# Nanobody swaps against a Vescimonas glycine reductase complex protein

The target is a glycine reductase complex protein from Vescimonas, or possibly one domain of it.

Target sequence: MYLIVTNNPMAAKEFAGQGEVRLYPEDTYREILVRARDLVYIGHRLCNHPLYGSLRPHETPYRTVVLSDRPQTPDEEECLIMSEAITRIDTFTPPDRAKMPQRILEDYQMIDCSLVRNTFAF

Starting nanobody (VHH): QVQLQESGGGSVQPGGSLTLSCAASGYGYRIEAMGWFRQAPGKENEGVAAINSYVGFTTYADSVKGRFTISRDNAKDTVYLRMNSLKPEDTAIYYCASLATSVSTGRVGLYWGQGTQVTVSS

Computed backbone of the complex, before any changes:
């Protein structure tokens, strides 16, 4: 089972069977990354890459991070991965969710789910 | 490099309280999060609580939720762990740790204090 941190309500619904979902629908994607980094810092293992391997991770307002459901000894390398992801996203101007039509937000929610889904295929 | 100074450890009877403090010092680094970890005899190091510098999000291990409170003095780079309702299982060496980024290189590191003993016994 997993601990899933997301601002995407579609991901919260789709992945509810995979473990505990912590939905923060008003968070920016940066706030989601910071929450996930702090959970990794306290010992949760990182189960997906926080930027999904995307060249343009800032184009979507949504982020979903998958973690182990229980903390262990903190892993410095995974803390580095999370911190570097935050630094990288900070080099871009974030999207303004308030100016996006609902249908576009739903498309980004679906894309976010599709990028996370491979985490659970194995 | 970041230097961490813990204080406040000691012995207390079950049901008692202690407050730990940790002061961070150093220049050329940005503190991203500070937290408390503990290692009981014969057990692995485990995360207890963390607080970040971004918006002050707090994170707790399930075993201490409702009993321990982490807080931060924003002016002093000092964090506190108020431990209430202490149990013999809380007996451990408690370490302060900091997740910090070098301003000059952008590299993140995990920095540890020396530890302070907390003993809960009759």

The site is mostly helical. Target residues from R30 to I42 face all three of the binder's CDR loops and part of its framework. A second target stretch, from loop residue T73 to helix residue S83, meets the framework and CDR3. Numbering is sequential along each chain, with no antibody scheme applied.

All structures and changes in binding here come from a model's assessment of each predicted interface, not from measurement. Each design is built on the baseline, the best design so far, and compared with it.

## 1. L110T

Binder L110, in CDR3, rests against target Y41 and E76. With threonine there, the model finds binding far less likely. It cannot place the binder reliably, so there are no new contacts to read. A short, polar side chain probably fills this space poorly.

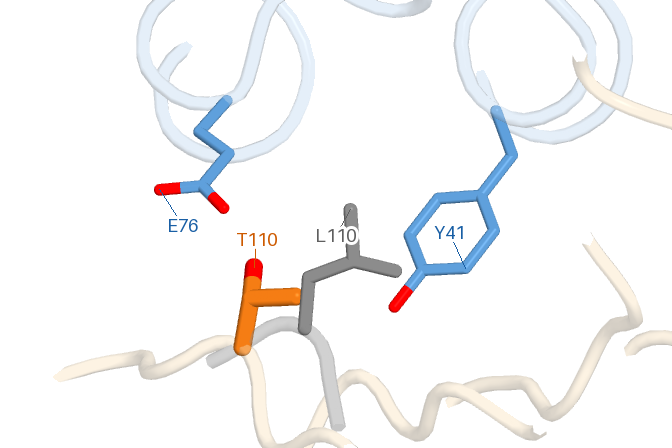
L110T beside target Y41 and E76, with the old side chain in gray, the new one in orange and target residues in blue. Throughout, dashed lines are the polar contacts of just the one model drawn; the discussion ignores those that don't recur across predictions.

## 2. F57R

In CDR2, binder F57 lies against target E31 and R35. Arginine makes the design less likely to bind, by the model. The new side chain still touches target R35 but brings two positive charges together, so repulsion is a likely cause. Binder E32 also loses its backbone hydrogen bond with target R37.

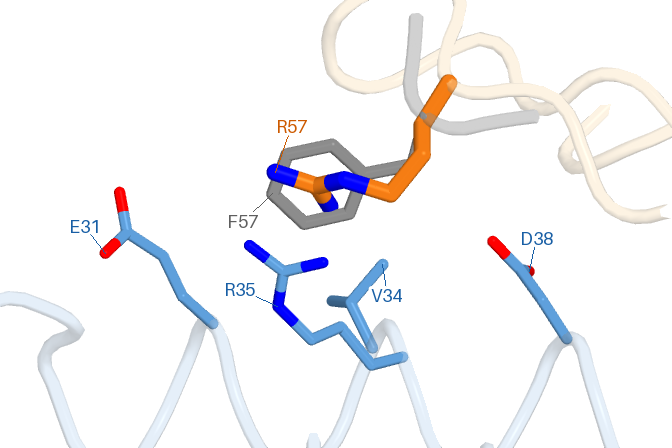
F57R with target E31, V34, R35 and D38.

## 3. G109S

Binder G109, in CDR3, only grazes target E76. Serine lowers the predicted chance of binding. It makes no closer contact, while packing is lost between binder V108 and target L80, and between binder N52 and target D38. Glycine may allow a loop shape that serine disturbs.

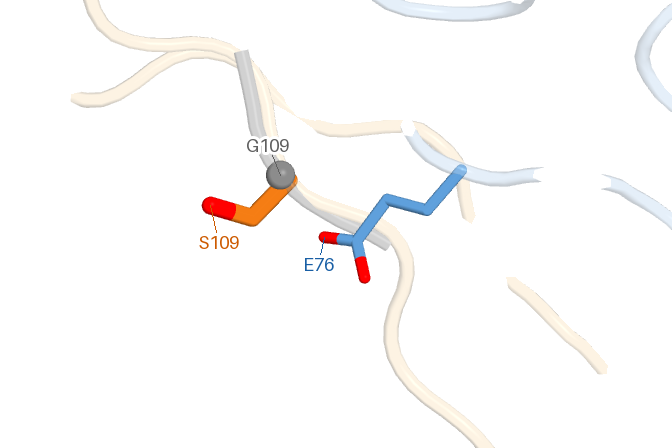
G109S next to target E76.

## 4. A33S

Binder A33, in CDR1, sits against target Y41. The model rates the serine version more likely to bind, and it becomes the baseline. S33 keeps that contact and adds hydrogen bonds to target R37 and D38. Its hydroxyl seems to reach these polar neighbors at little cost in space.

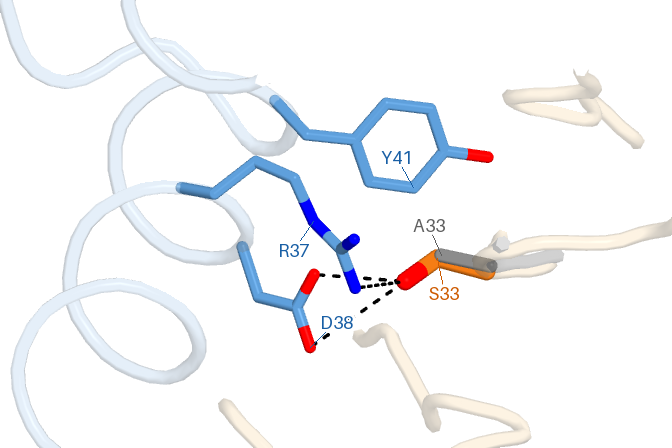
A33S among target R37, D38 and Y41.

## 5. F57R

On the S33 baseline, arginine replaces the binder ring that covers target E31 and R35. Binding is far less likely, according to the model. No dependable pose emerges, though the charge conflict seen in design 2 is a plausible reason.

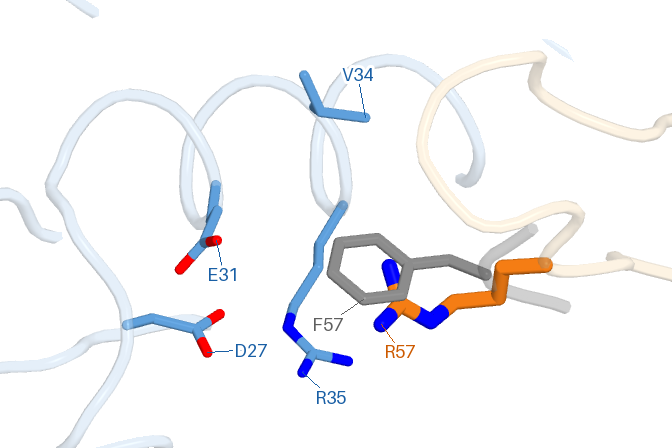
F57R near target D27, E31, V34 and R35.

## 6. Y54I

Binder Y54, in CDR2, spans target R30, E31 and V34. Swapping it for isoleucine sharply cuts the modelled likelihood of binding. I54 holds no lasting contact, and binder N52 loses its hydrogen bond to target D38, although binder F57 picks up target V34. Isoleucine apparently lacks the ring's reach and flat face.

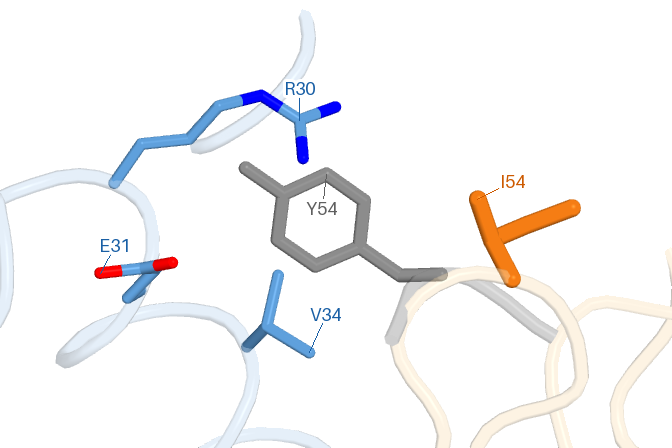
Y54I with target R30, E31 and V34.

## 7. V108L

In the current baseline, binder V108 of CDR3 touches target S83. Leucine leaves the design about as likely to bind, by the model, and is not kept. L108 extends to target C79 and L80 as well, but binder R107 comes away from L80. The gains and losses may cancel.

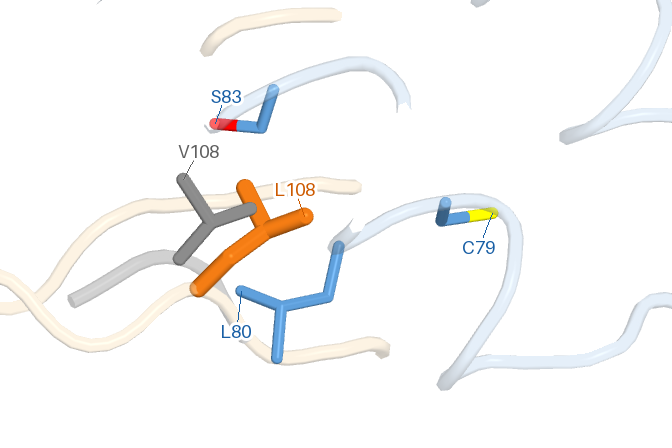
V108L beside target C79, L80 and S83.

## 8. F57E, T59V and S98T

In the binder's CDR2, F57 contacts target E31 and R35, and T59 contacts target L39 and I42. In CDR3, S98 just brushes target Y41. Together, the swaps make binding far less likely in the model.

Locally, each looks useful: E57 forms a salt bridge with target R35, V59 adds packing against target D38, and T98 makes a backbone hydrogen bond with target Y41. However, binder E32 loses its salt bridge to target R37, and binder Y54 leaves target E31. These losses and the missing ring may outweigh the gains, but no single swap can be blamed.

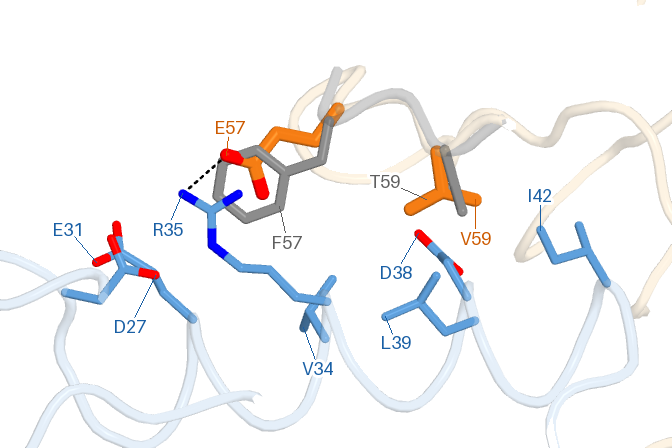
T59V and F57E with target residues including E31, R35, D38, L39 and I42.

## 9. S53A

Binder S53, in CDR2, has no persistent contact with the target. The alanine design is predicted to be less likely to bind. A53 has no such contact either, so the interface offers no explanation. The hydroxyl might help shape the loop.

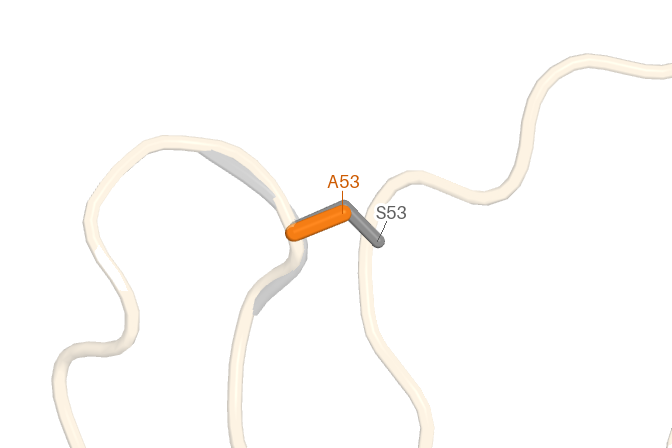
S53A, with no target residue near enough to draw.

## 10. S33R, N52R and Y54T

Binder S33 hydrogen-bonds to target R37 and D38 and touches Y41. Binder N52 also bonds to target D38, while binder Y54 covers target R30, E31 and V34. The model judges this combination far less likely to bind and settles on no clear pose. Crowding by the arginines and loss of the ring are both possible causes, which this design cannot separate.

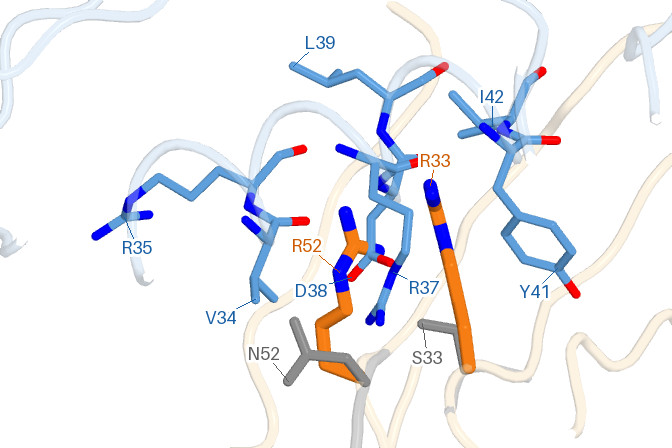
S33R and N52R laid onto the baseline's pose, near target V34, R37, D38 and Y41.

## 11. F57Y

This swap adds a hydroxyl to binder F57, which leans on target E31 and R35. The computed chance of binding falls. Y57 retains only R35, and binder Y54 slips off target R30. The hydroxyl may shift how the neighboring rings sit, suggesting that being aromatic is not enough here.

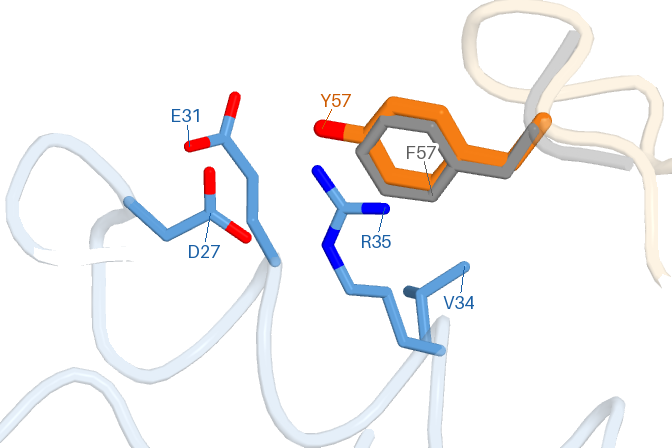
F57Y alongside target D27, E31, V34 and R35.

## 12. S33T, V108P and L110I

Binder S33 engages target R37, D38 and Y41. In CDR3, V108 meets target S83, and L110 meets target Y41 and E76. By the model, the design is more likely to bind, and all three swaps enter the baseline.

T33 preserves the hydrogen bonds and adds packing against target D38. P108 touches target L80 and S83, as binder R107 leaves L80, and I110 lies against target E76 and C79. A closer fit may explain the gain, though credit belongs to the set.

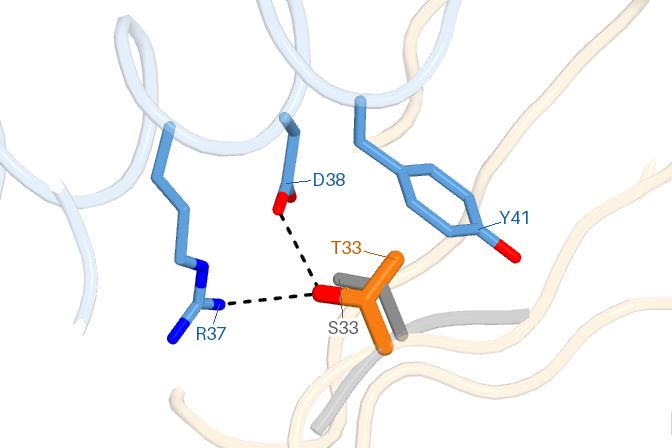
S33T with target R37, D38 and Y41.

## 13. Y54K, V55K and S98A

Binder Y54 lies across target R30, E31 and V34, and its neighbor V55 skims E31. Binder S98 lightly touches target Y41. With these swaps, the model considers binding less likely. K55 gains a salt bridge to target E31, but K54 finds no stable partner and A98 stays marginal. The new charge pair may not repay the lost ring, though the effects are not isolated.

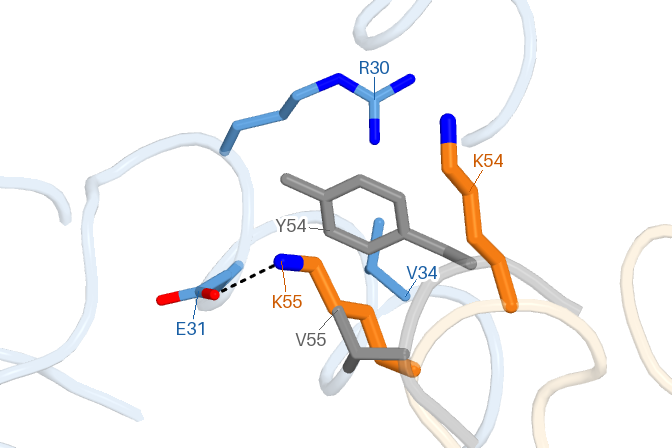
Y54K and V55K near target R30, E31 and V34.

## 14. N52L

Binder N52, in CDR2, touches target V34 and hydrogen-bonds to target D38. Leucine brings a large drop in the predicted likelihood of binding, and the binder's placement becomes uncertain. It is similar in size to asparagine but has no polar group, so it probably leaves the target carboxylate short of a partner.

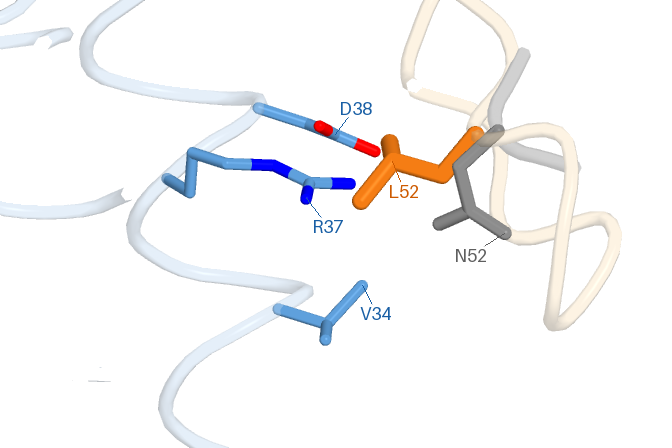
N52L laid onto the baseline's pose, beside target V34, R37 and D38.

## 15. F57R

With T33, P108 and I110 in place, binder F57 still rests on target E31 and R35. The arginine design comes out far less likely to bind in the model. R57 sits near the positive target R35, while binder T33, N52 and Y54 each lose some packing. Repulsion may be unsettling the whole patch.

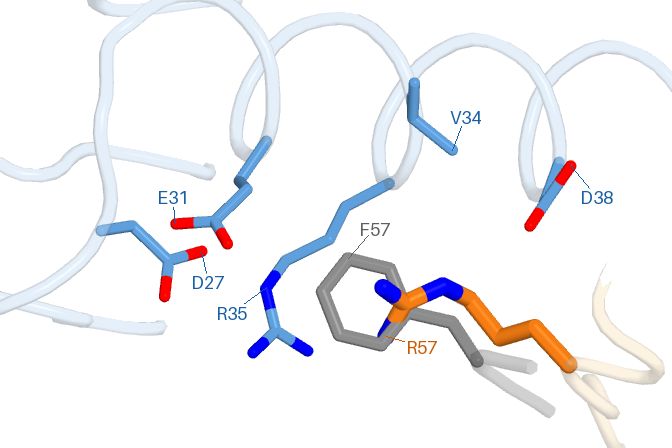
F57R among target D27, E31, V34, R35 and D38.

## 16. Y54V

Valine replaces the binder tyrosine that reaches target R30, E31 and V34. The model sees a lower chance of binding. V54 keeps no regular contact, and binder N52 parts from target V34, although framework N45 gains a backbone hydrogen bond with target T73. As with isoleucine, hydrophobicity alone seems unable to replace the ring.

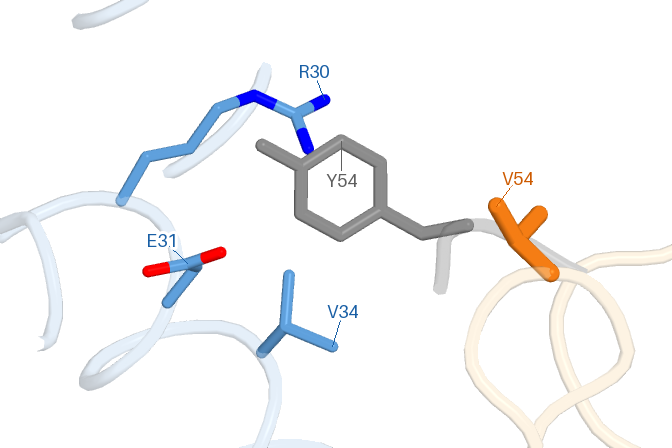
Y54V beside target R30, E31 and V34.

## 17. P108L

Binder P108, in CDR3, contacts target L80 and S83. Leucine makes binding more likely, by the model, and is kept. L108 holds both contacts and adds target C79. Binder I110 gives up C79 while gaining packing on target P74 and a backbone hydrogen bond with target E76.

Leucine reaches the same target residues in design 7 without benefit. The gain here may therefore depend on the accompanying I110 or T33, or on relieving proline's backbone constraint.

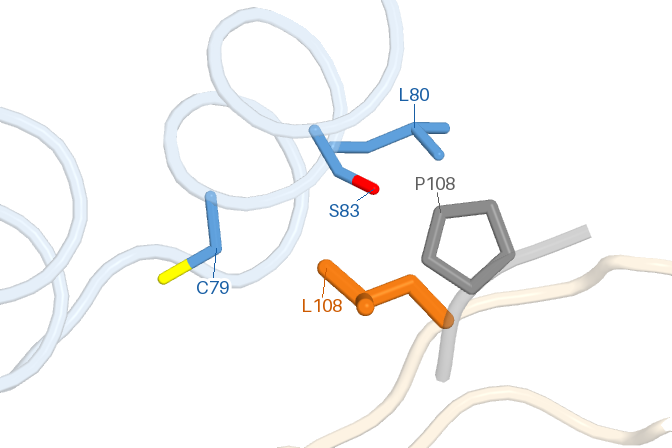
P108L with target C79, L80 and S83.

## What the predictions favor

Design 17 is the best overall. It differs from the start by A33T, V108L and L110I, has a confidently modelled interface, and is predicted to be far more likely to bind.

Final nanobody: QVQLQESGGGSVQPGGSLTLSCAASGYGYRIETMGWFRQAPGKENEGVAAINSYVGFTTYADSVKGRFTISRDNAKDTVYLRMNSLKPEDTAIYYCASLATSVSTGRLGIYWGQGTQVTVSS

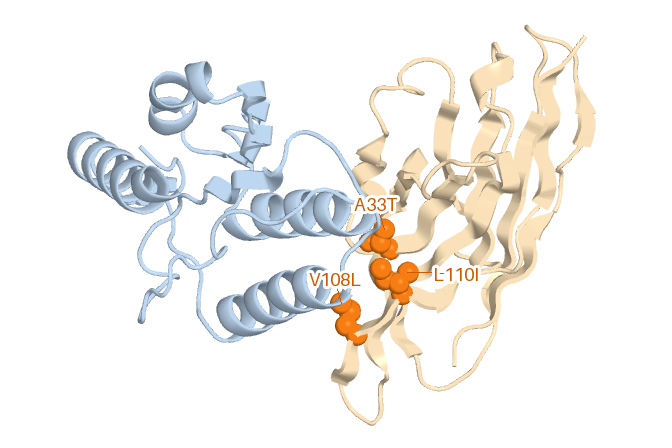
The final complex, with the target in pale blue, the binder in pale orange and side chains that differ from the start as orange spheres.

The modelled interface centers on target Y41, surrounded by binder T33, F37, A50, L99 and I110, with backbone hydrogen bonds from binder G35 and A97. Beside it, the predictions favor compact polar partners for target R37 and D38: serine or threonine at binder position 33 and asparagine at 52, alongside the salt bridge from binder E32.

Along target R30 to R35, they favor tyrosine at binder position 54 and phenylalanine at 57. Toward target P74 to S83, they favor hydrophobic CDR3 side chains, best as L108 paired with I110.

The model argues against arginine facing target R35, replacing either of those CDR2 rings, leucine at binder position 52 and threonine at 110. It also favors keeping binder S53 and G109, despite how little they touch the target. A new salt bridge is no guarantee of a predicted gain when existing packing is lost along the way.